# Editing a nanobody against an Acinetobacter toxin 46 protein

The target is a bacterial toxin 46 domain-containing protein from Acinetobacter, possibly just one domain of it, and the binder is a nanobody.

Target sequence: MKIDEKYVQHIKDGRIGNYFAPVGTPANHLGINPAGRVPITFAPVKETEVLKSKAKEIVDTWTDPNKPYPAKGGGTQYFVPNKENLKQVK

Starting nanobody: EVQLVESGGGLVQPGGSLRLSCAASGYTIDLGVTGWYRQAPGKGREFVAAILDESNTIYADSVKGRFTISRDNSKNTVYLQMNSLRAEDTAVYYCAALEFNGPGYDYWGQGTQVTVSS

A model of the two together, with the target as the first chain:
Amino acid sequence: MKIDEKYVQHIKDGRIGNYFAPVGTPANHLGINPAGRVPITFAPVKETEVLKSKAKEIVDTWTDPNKPYPAKGGGTQYFVPNKENLKQVK
Amino acid sequence: EVQLVESGGGLVQPGGSLRLSCAASGYTIDLGVTGWYRQAPGKGREFVAAILDESNTIYADSVKGRFTISRDNSKNTVYLQMNSLRAEDTAVYYCAALEFNGPGYDYWGQGTQVTVSS
């Protein structure tokens, strides 16, 4: 990750996790139900080493058991070990 | 219920070696990233190492070349081999399953103490 690049996380309840994606990646491509989530943009404050993977296909049956959400996955995601190296930006 | 149980900590002299284990239950370790973090007294928690699979590992600069993360999927266990230990490696070591995309929770073990002292 480089300082000039922007990344997204789909945030629920203000809780920032360790997985980030290229800006513009929809929650569905990350195996995530978008319900109750807000896309927030982040940028690294310094060059940051990460683990790159493809998100798995997941059917979300826990957000609303009466409305299973089939998230197709397949999008690029980055695990960031030191998530404090990213800060929220516009 | 996800549980992570660390073991293998102890007292060791500088230059010594220890192998930490993180046995997982309620979570299959090949589904995501499992990591080791450590916290020294009066310090914040710091990243040590993480594994996605045998070809995809990441280390903090302070431990590169000395520590090796590995896994055994048949035992659902992640290991941290710590060689050439130094006094600054003294900390409580935590195993973590940092899977935020599923039910949305990080899972942490209770920690295992590593003390490097003359």

The site centers on the target's strand residues Tyr19, Leu51 and Phe79, with Arg15, Glu49, Lys56, Trp62 and Pro81 in surrounding loops. The nanobody meets it with its framework and all three binding loops, CDR1 to CDR3. Numbering runs sequentially along each chain, without an antibody scheme.

Every structure and binding effect here is a computed prediction, not a measurement. Each trial edits the reference, the best nanobody so far.

## Trial 1: Gly104→Leu and Tyr105→Phe

These CDR3 edits leave predicted binding about the same. Leu104 gives up glycine's backbone hydrogen bond to target Arg15 and only grazes the surface, while Phe105 makes no lasting contact. That bond appears dispensable, and the starting design remains the reference.

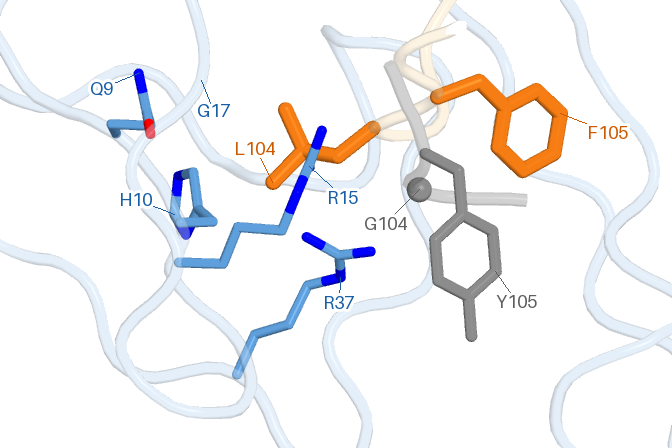
Gly104→Leu and Tyr105→Phe near target His10, Arg15 and Arg37, with old side chains gray, new ones orange and target residues blue. Each close-up shows one of several predicted models, with close polar atoms joined by dashes; the discussion ignores those that don't recur across predictions.

## Trial 2: Leu52→Met, Ile58→Leu and Asn101→Gln

The variant is predicted to bind about as well as the reference and is set aside. In CDR2, Met52 settles against target Leu51 and Ser53, and Leu58 keeps isoleucine's partners. In CDR3, the longer Gln101 hydrogen-bonds to the target backbone at Leu30 and Lys56. Extra contacts need not bring a net gain.

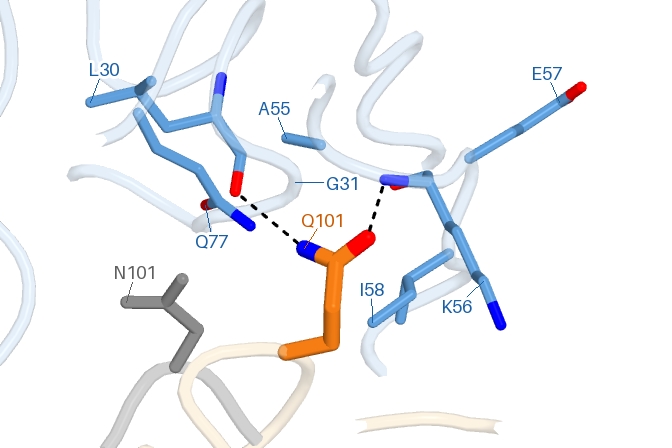
Asn101→Gln with target Leu30, Ala55, Lys56 and Ile58.

## Trial 3: Leu31→Tyr and Thr57→Met

Predicted binding is essentially unchanged, so the reference stays. Position 31 in CDR1 skims target Lys56 before and after, as position 57 in CDR2 does target Leu51. Both seem too peripheral for larger side chains to help.

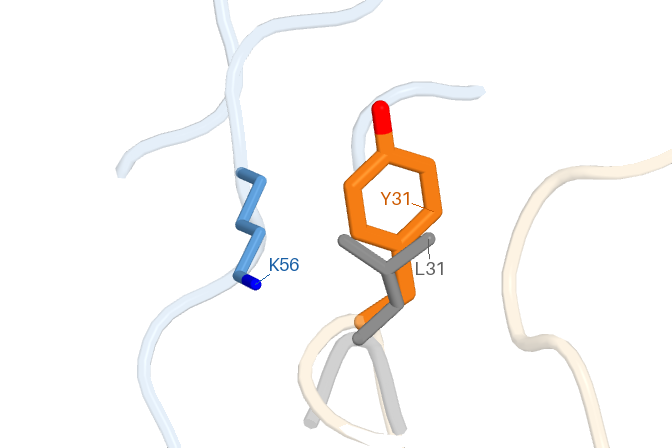
Leu31→Tyr beside target Lys56.

## Trial 4: Ile58→Leu and Phe100→Arg

This pair is predicted neither to boost nor to diminish binding, and is not kept. Leu58 again covers target Glu49, Val50, Leu51 and Pro81, suggesting that an equally large hydrocarbon serves as well. In CDR3, Arg100 reaches target Tyr19, whereas phenylalanine had no consistent partner.

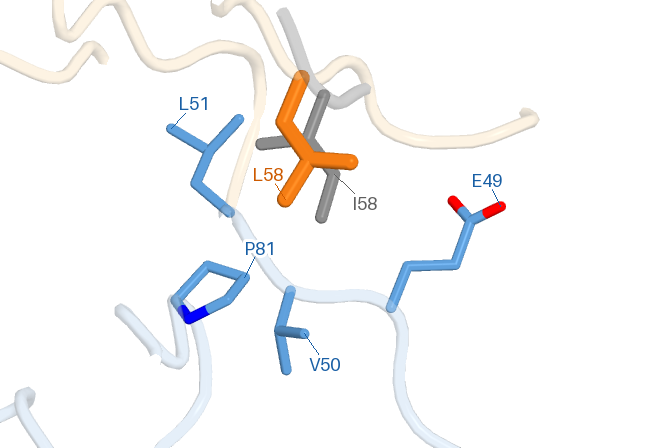
Ile58→Leu among target Glu49, Val50, Leu51 and Pro81.

## Trial 5: Ile58→Val and Leu98→Glu

The result is a poorer predicted binder and is dropped. The shorter Val58 loses target Val50. In CDR3, Glu98 trades leucine's contact with target Phe79 for contacts along Gly17 to Tyr19, including hydrogen bonds. Lost hydrophobic packing at either position could be responsible, as could the cost of partly burying a charge.

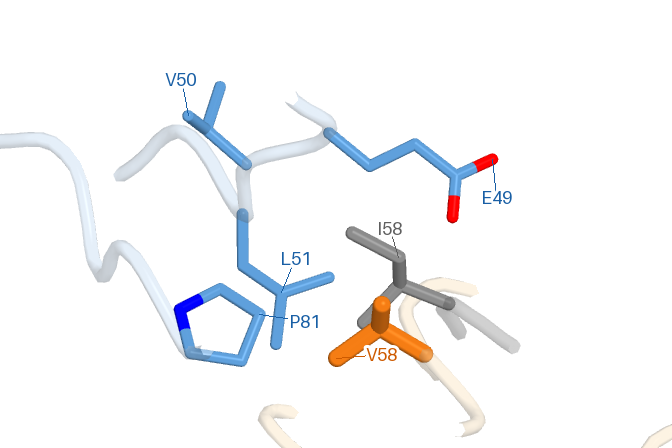
Ile58→Val with target Glu49, Val50, Leu51 and Pro81.

## Trial 6: Leu31→His, Val33→Ile and Ile58→Asn

Together these are predicted to destabilize the complex severely, and none is kept. In the reference, CDR1's Val33 rests on target Leu51 and Phe79, and binder Ile58 covers a largely nonpolar patch that may suit asparagine poorly. The variant cannot be placed reliably on the target, however, so contacts cannot explain the loss.

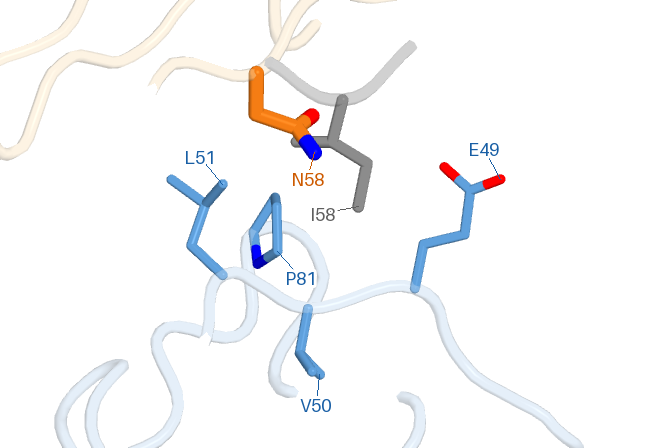
Ile58→Asn with target Glu49, Val50, Leu51 and Pro81.

## Trial 7: Phe100→Arg and Asn101→Gln

Predicted binding holds level, and the reference stands. Arg100 meets target Tyr19 and hydrogen-bonds to target Gln77 and the Leu30 backbone, while Gln101 bonds to the backbone of target Lys56. Binder Val33, meanwhile, loses target Leu51. The new polar bonds may merely repay the cost of displacing water.

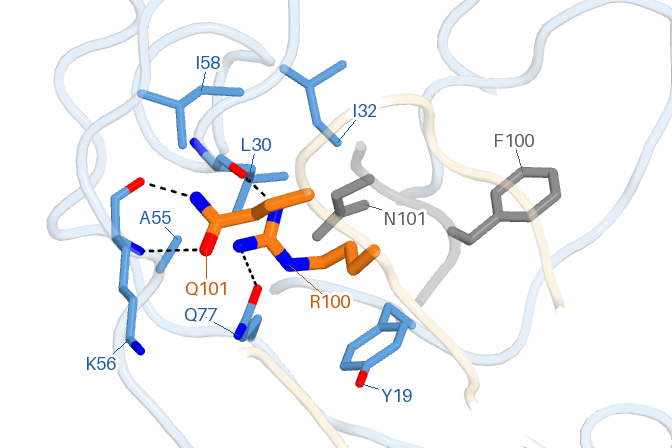
Phe100→Arg and Asn101→Gln with target Tyr19, Leu30, Lys56 and Gln77.

## Trial 8: Leu98→Phe and Phe100→Tyr

These edits are predicted to boost binding, and both enter the reference. Phe98 retains leucine's contact with target Phe79, adds Asn18 and Tyr19, and bonds to Tyr19 through its own backbone. Position 100, previously unengaged, now lies against target Tyr19, Lys56 and Gln77. Broad rings plausibly suit this aromatic patch, though their contributions cannot be separated.

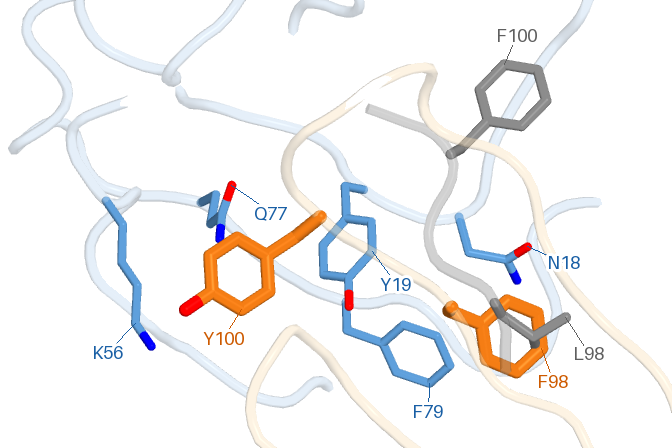
Leu98→Phe and Phe100→Tyr with target Asn18, Tyr19, Lys56, Gln77 and Phe79, the old binder overlaid on the new pose.

## Trial 9: Glu99→Pro and Pro103→Arg

This CDR3 variant is a better predicted binder and becomes the reference. The edited positions keep their contacts: 99 brushes target Tyr19, and 103 leans on target Trp62. Elsewhere, binder Leu52 gains target Leu51 and binder Asn101 bonds to the backbone of target Gly31, while Tyr100 loses target Gln77. Proline restricts the backbone, so moving it may favor a better-fitting loop shape.

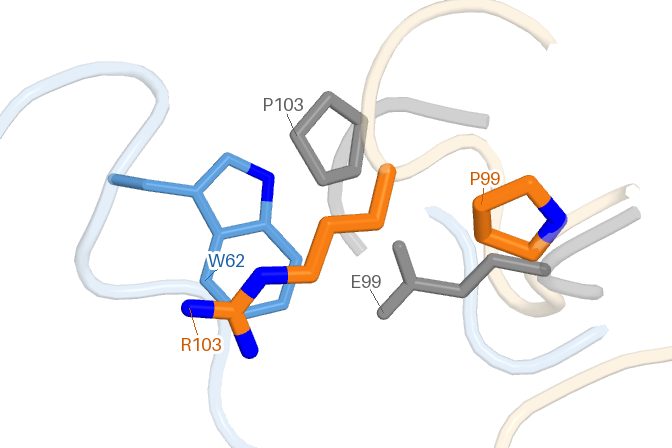
Glu99→Pro and Pro103→Arg with target Trp62.

## Trial 10: Phe98→Ala and Arg103→Pro

The pair is predicted to diminish binding sharply and is discarded. Ala98 still reaches target Tyr19 and Phe79, but loses Asn18 and offers only a methyl group in place of a ring. Pro103 leaves target Trp62, and binder Gly102 loses its backbone bond to target Arg37. Thinner packing and an altered loop may both contribute.

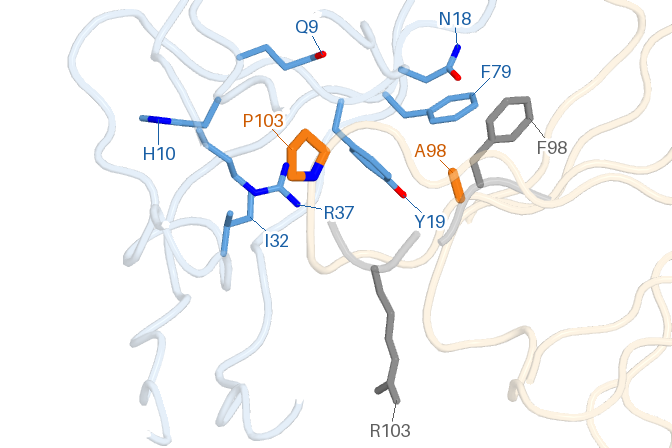
Phe98→Ala and Arg103→Pro with target Asn18, Tyr19, Arg37 and Phe79.

## Trial 11: Thr57→Ser and Phe98→Ile

This design is predicted to bind worse, so the reference is retained. Position 57 remains marginal. Ile98 keeps the backbone bond to target Tyr19 but no longer nestles against that residue, and binder Val33 and Leu52 both lose target Leu51. Hydrophobicity alone seems not to replace the ring at 98.

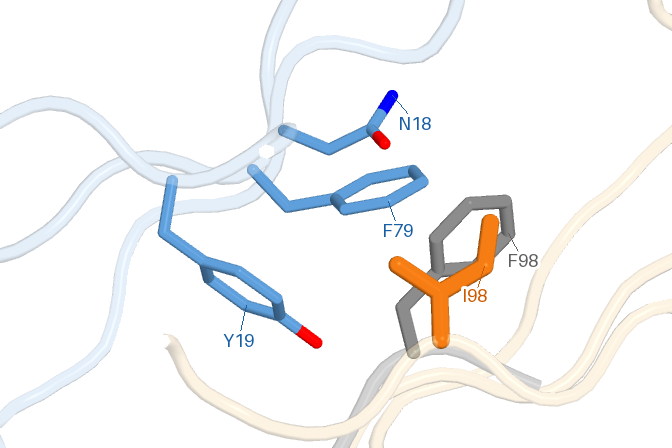
Phe98→Ile with target Asn18, Tyr19 and Phe79.

## Trial 12: Ala50→Val and Gly102→Asn

The edits are predicted to destabilize the complex and are left behind. In CDR2, Val50 engages target Leu51, Phe79 and Pro81, where alanine made little contact. Asn102 meets target Tyr19 but forfeits glycine's backbone bond to target Arg37, and binder Tyr105 slips off target Arg15. The loop may need glycine's flexibility, or valine may crowd the interface.

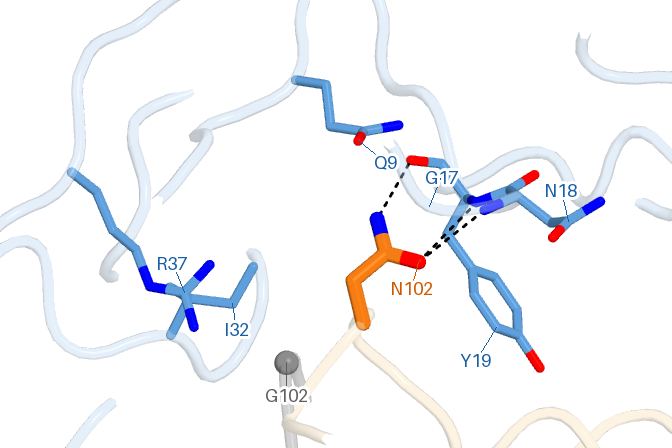
Gly102→Asn with target Asn18, Tyr19 and Arg37.

## Trial 13: Val33→Thr and Pro99→Glu

A poorer predicted binder results, and neither edit is kept. Thr33 adds a hydrogen bond to target Tyr19 but loses valine's packing against Tyr19 and Leu51, suggesting that a hydroxyl is a poor trade for a methyl here. Position 99 still only skirts target Tyr19, so any effect there probably comes through loop shape.

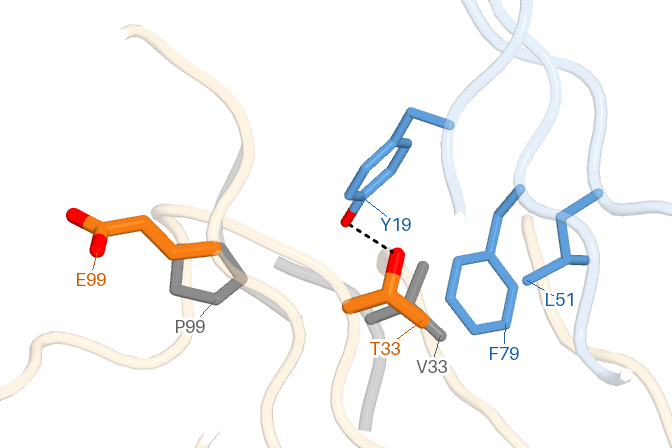
Val33→Thr and Pro99→Glu with target Tyr19, Leu51 and Phe79.

## Trial 14: Phe98→Ala and Tyr100→Phe

This variant is predicted to bind far worse and is rejected. Ala98 again loses target Asn18, although Phe100 touches target Tyr19, Ser53 and Lys56. Binder Asn101 and Gly102 lose hydrogen bonds, and Arg103 approaches the like-charged target Arg15. Both designs with Ala98 suffer large losses, which implicates the missing ring without isolating it.

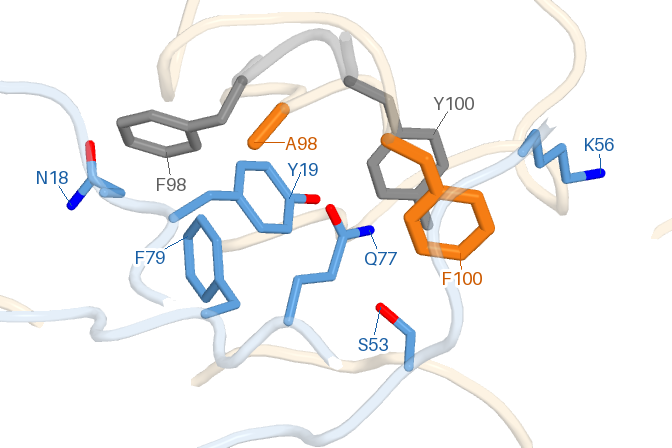
Phe98→Ala and Tyr100→Phe with target Asn18, Tyr19, Ser53, Lys56 and Phe79.

## Trial 15: Gly32→Pro, Val33→Ser and Asn56→Gln

The combination is predicted to diminish binding greatly, leaving the reference in place. Small, polar Ser33 keeps only target Phe79 among valine's partners, and both it and binder Phe98 lose their backbone bonds to target Tyr19. Pro32 stays peripheral but may distort CDR1. Gains in CDR2, including Gln56 against target Leu51 and an Asp53 salt bridge to target Lys56, do not compensate.

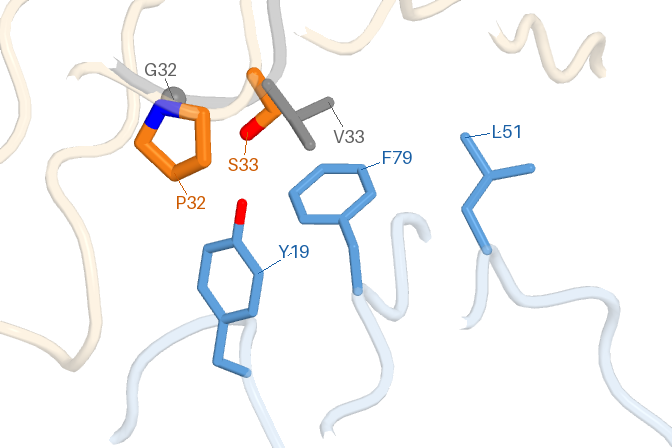
Val33→Ser and Gly32→Pro with target Tyr19, Leu51 and Phe79.

## Trial 16: Val33→Ile, Ile51→Tyr and Asp106→Glu

These edits are predicted to stabilize the complex, and all are carried forward. Ile33 preserves valine's contacts with a larger nonpolar side chain, so it was probably not the sole cause of the loss in trial 6. In CDR3, the longer Glu106 keeps aspartate's salt bridge to target Arg15 and adds one to Lys83. Tyr51 in CDR2 has no stable target contact, while binder Asn101 and Tyr105 gain bonds to the target backbone. No single edit can take the credit.

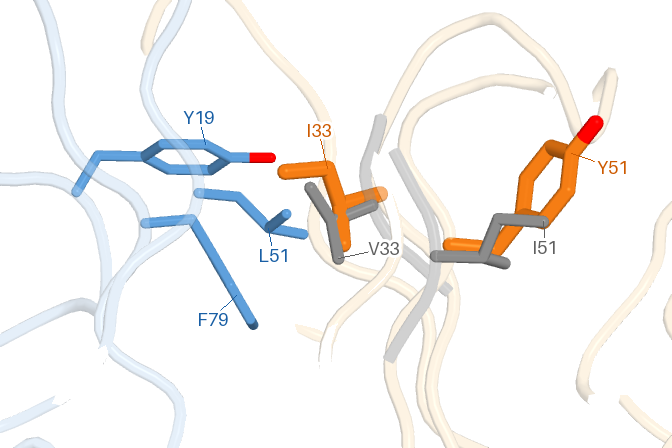
Val33→Ile and Ile51→Tyr with target Tyr19, Leu51 and Phe79.

## The final design and what the target favors

The design from trial 16 is the best overall and a far better predicted binder than the start. It carries Val33→Ile, Ile51→Tyr, Leu98→Phe, Glu99→Pro, Phe100→Tyr, Pro103→Arg and Asp106→Glu.

Final nanobody: EVQLVESGGGLVQPGGSLRLSCAASGYTIDLGITGWYRQAPGKGREFVAAYLDESNTIYADSVKGRFTISRDNSKNTVYLQMNSLRAEDTAVYYCAAFPYNGRGYEYWGQGTQVTVSS

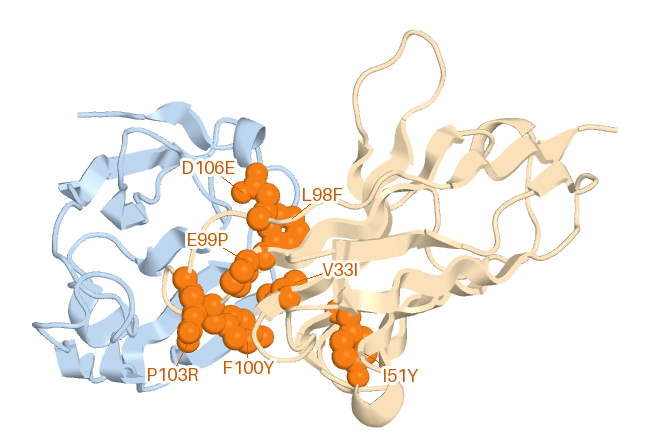
The final complex, with the target pale blue, the binder pale orange and side chains that differ from the start as orange spheres.

The predictions favor nonpolar cover over target Tyr19, Leu51, Phe79 and Pro81. On the binder, that means phenylalanine at 98, valine or isoleucine at 33, and isoleucine or leucine at 58, with the backbones of 33 and 98 bonding to target Tyr19. Around this core they favor a CDR3 with Pro99, Tyr100, Gly102 and Arg103, plus Glu106 facing target Arg15 and Lys83. Framework residues Tyr37 and Phe47 meet target Pro81, and Lys64 pairs with target Glu49, though none was varied.

The predictions disfavor designs with small or polar residues at binder positions 33 and 58, those that remove the ring at 98, and the pairing of Val50 with Asn102. Since edits always came in groups, these preferences are inferred. Added hydrogen bonds and bulk at the rim often change little, so preserving the core packing comes first.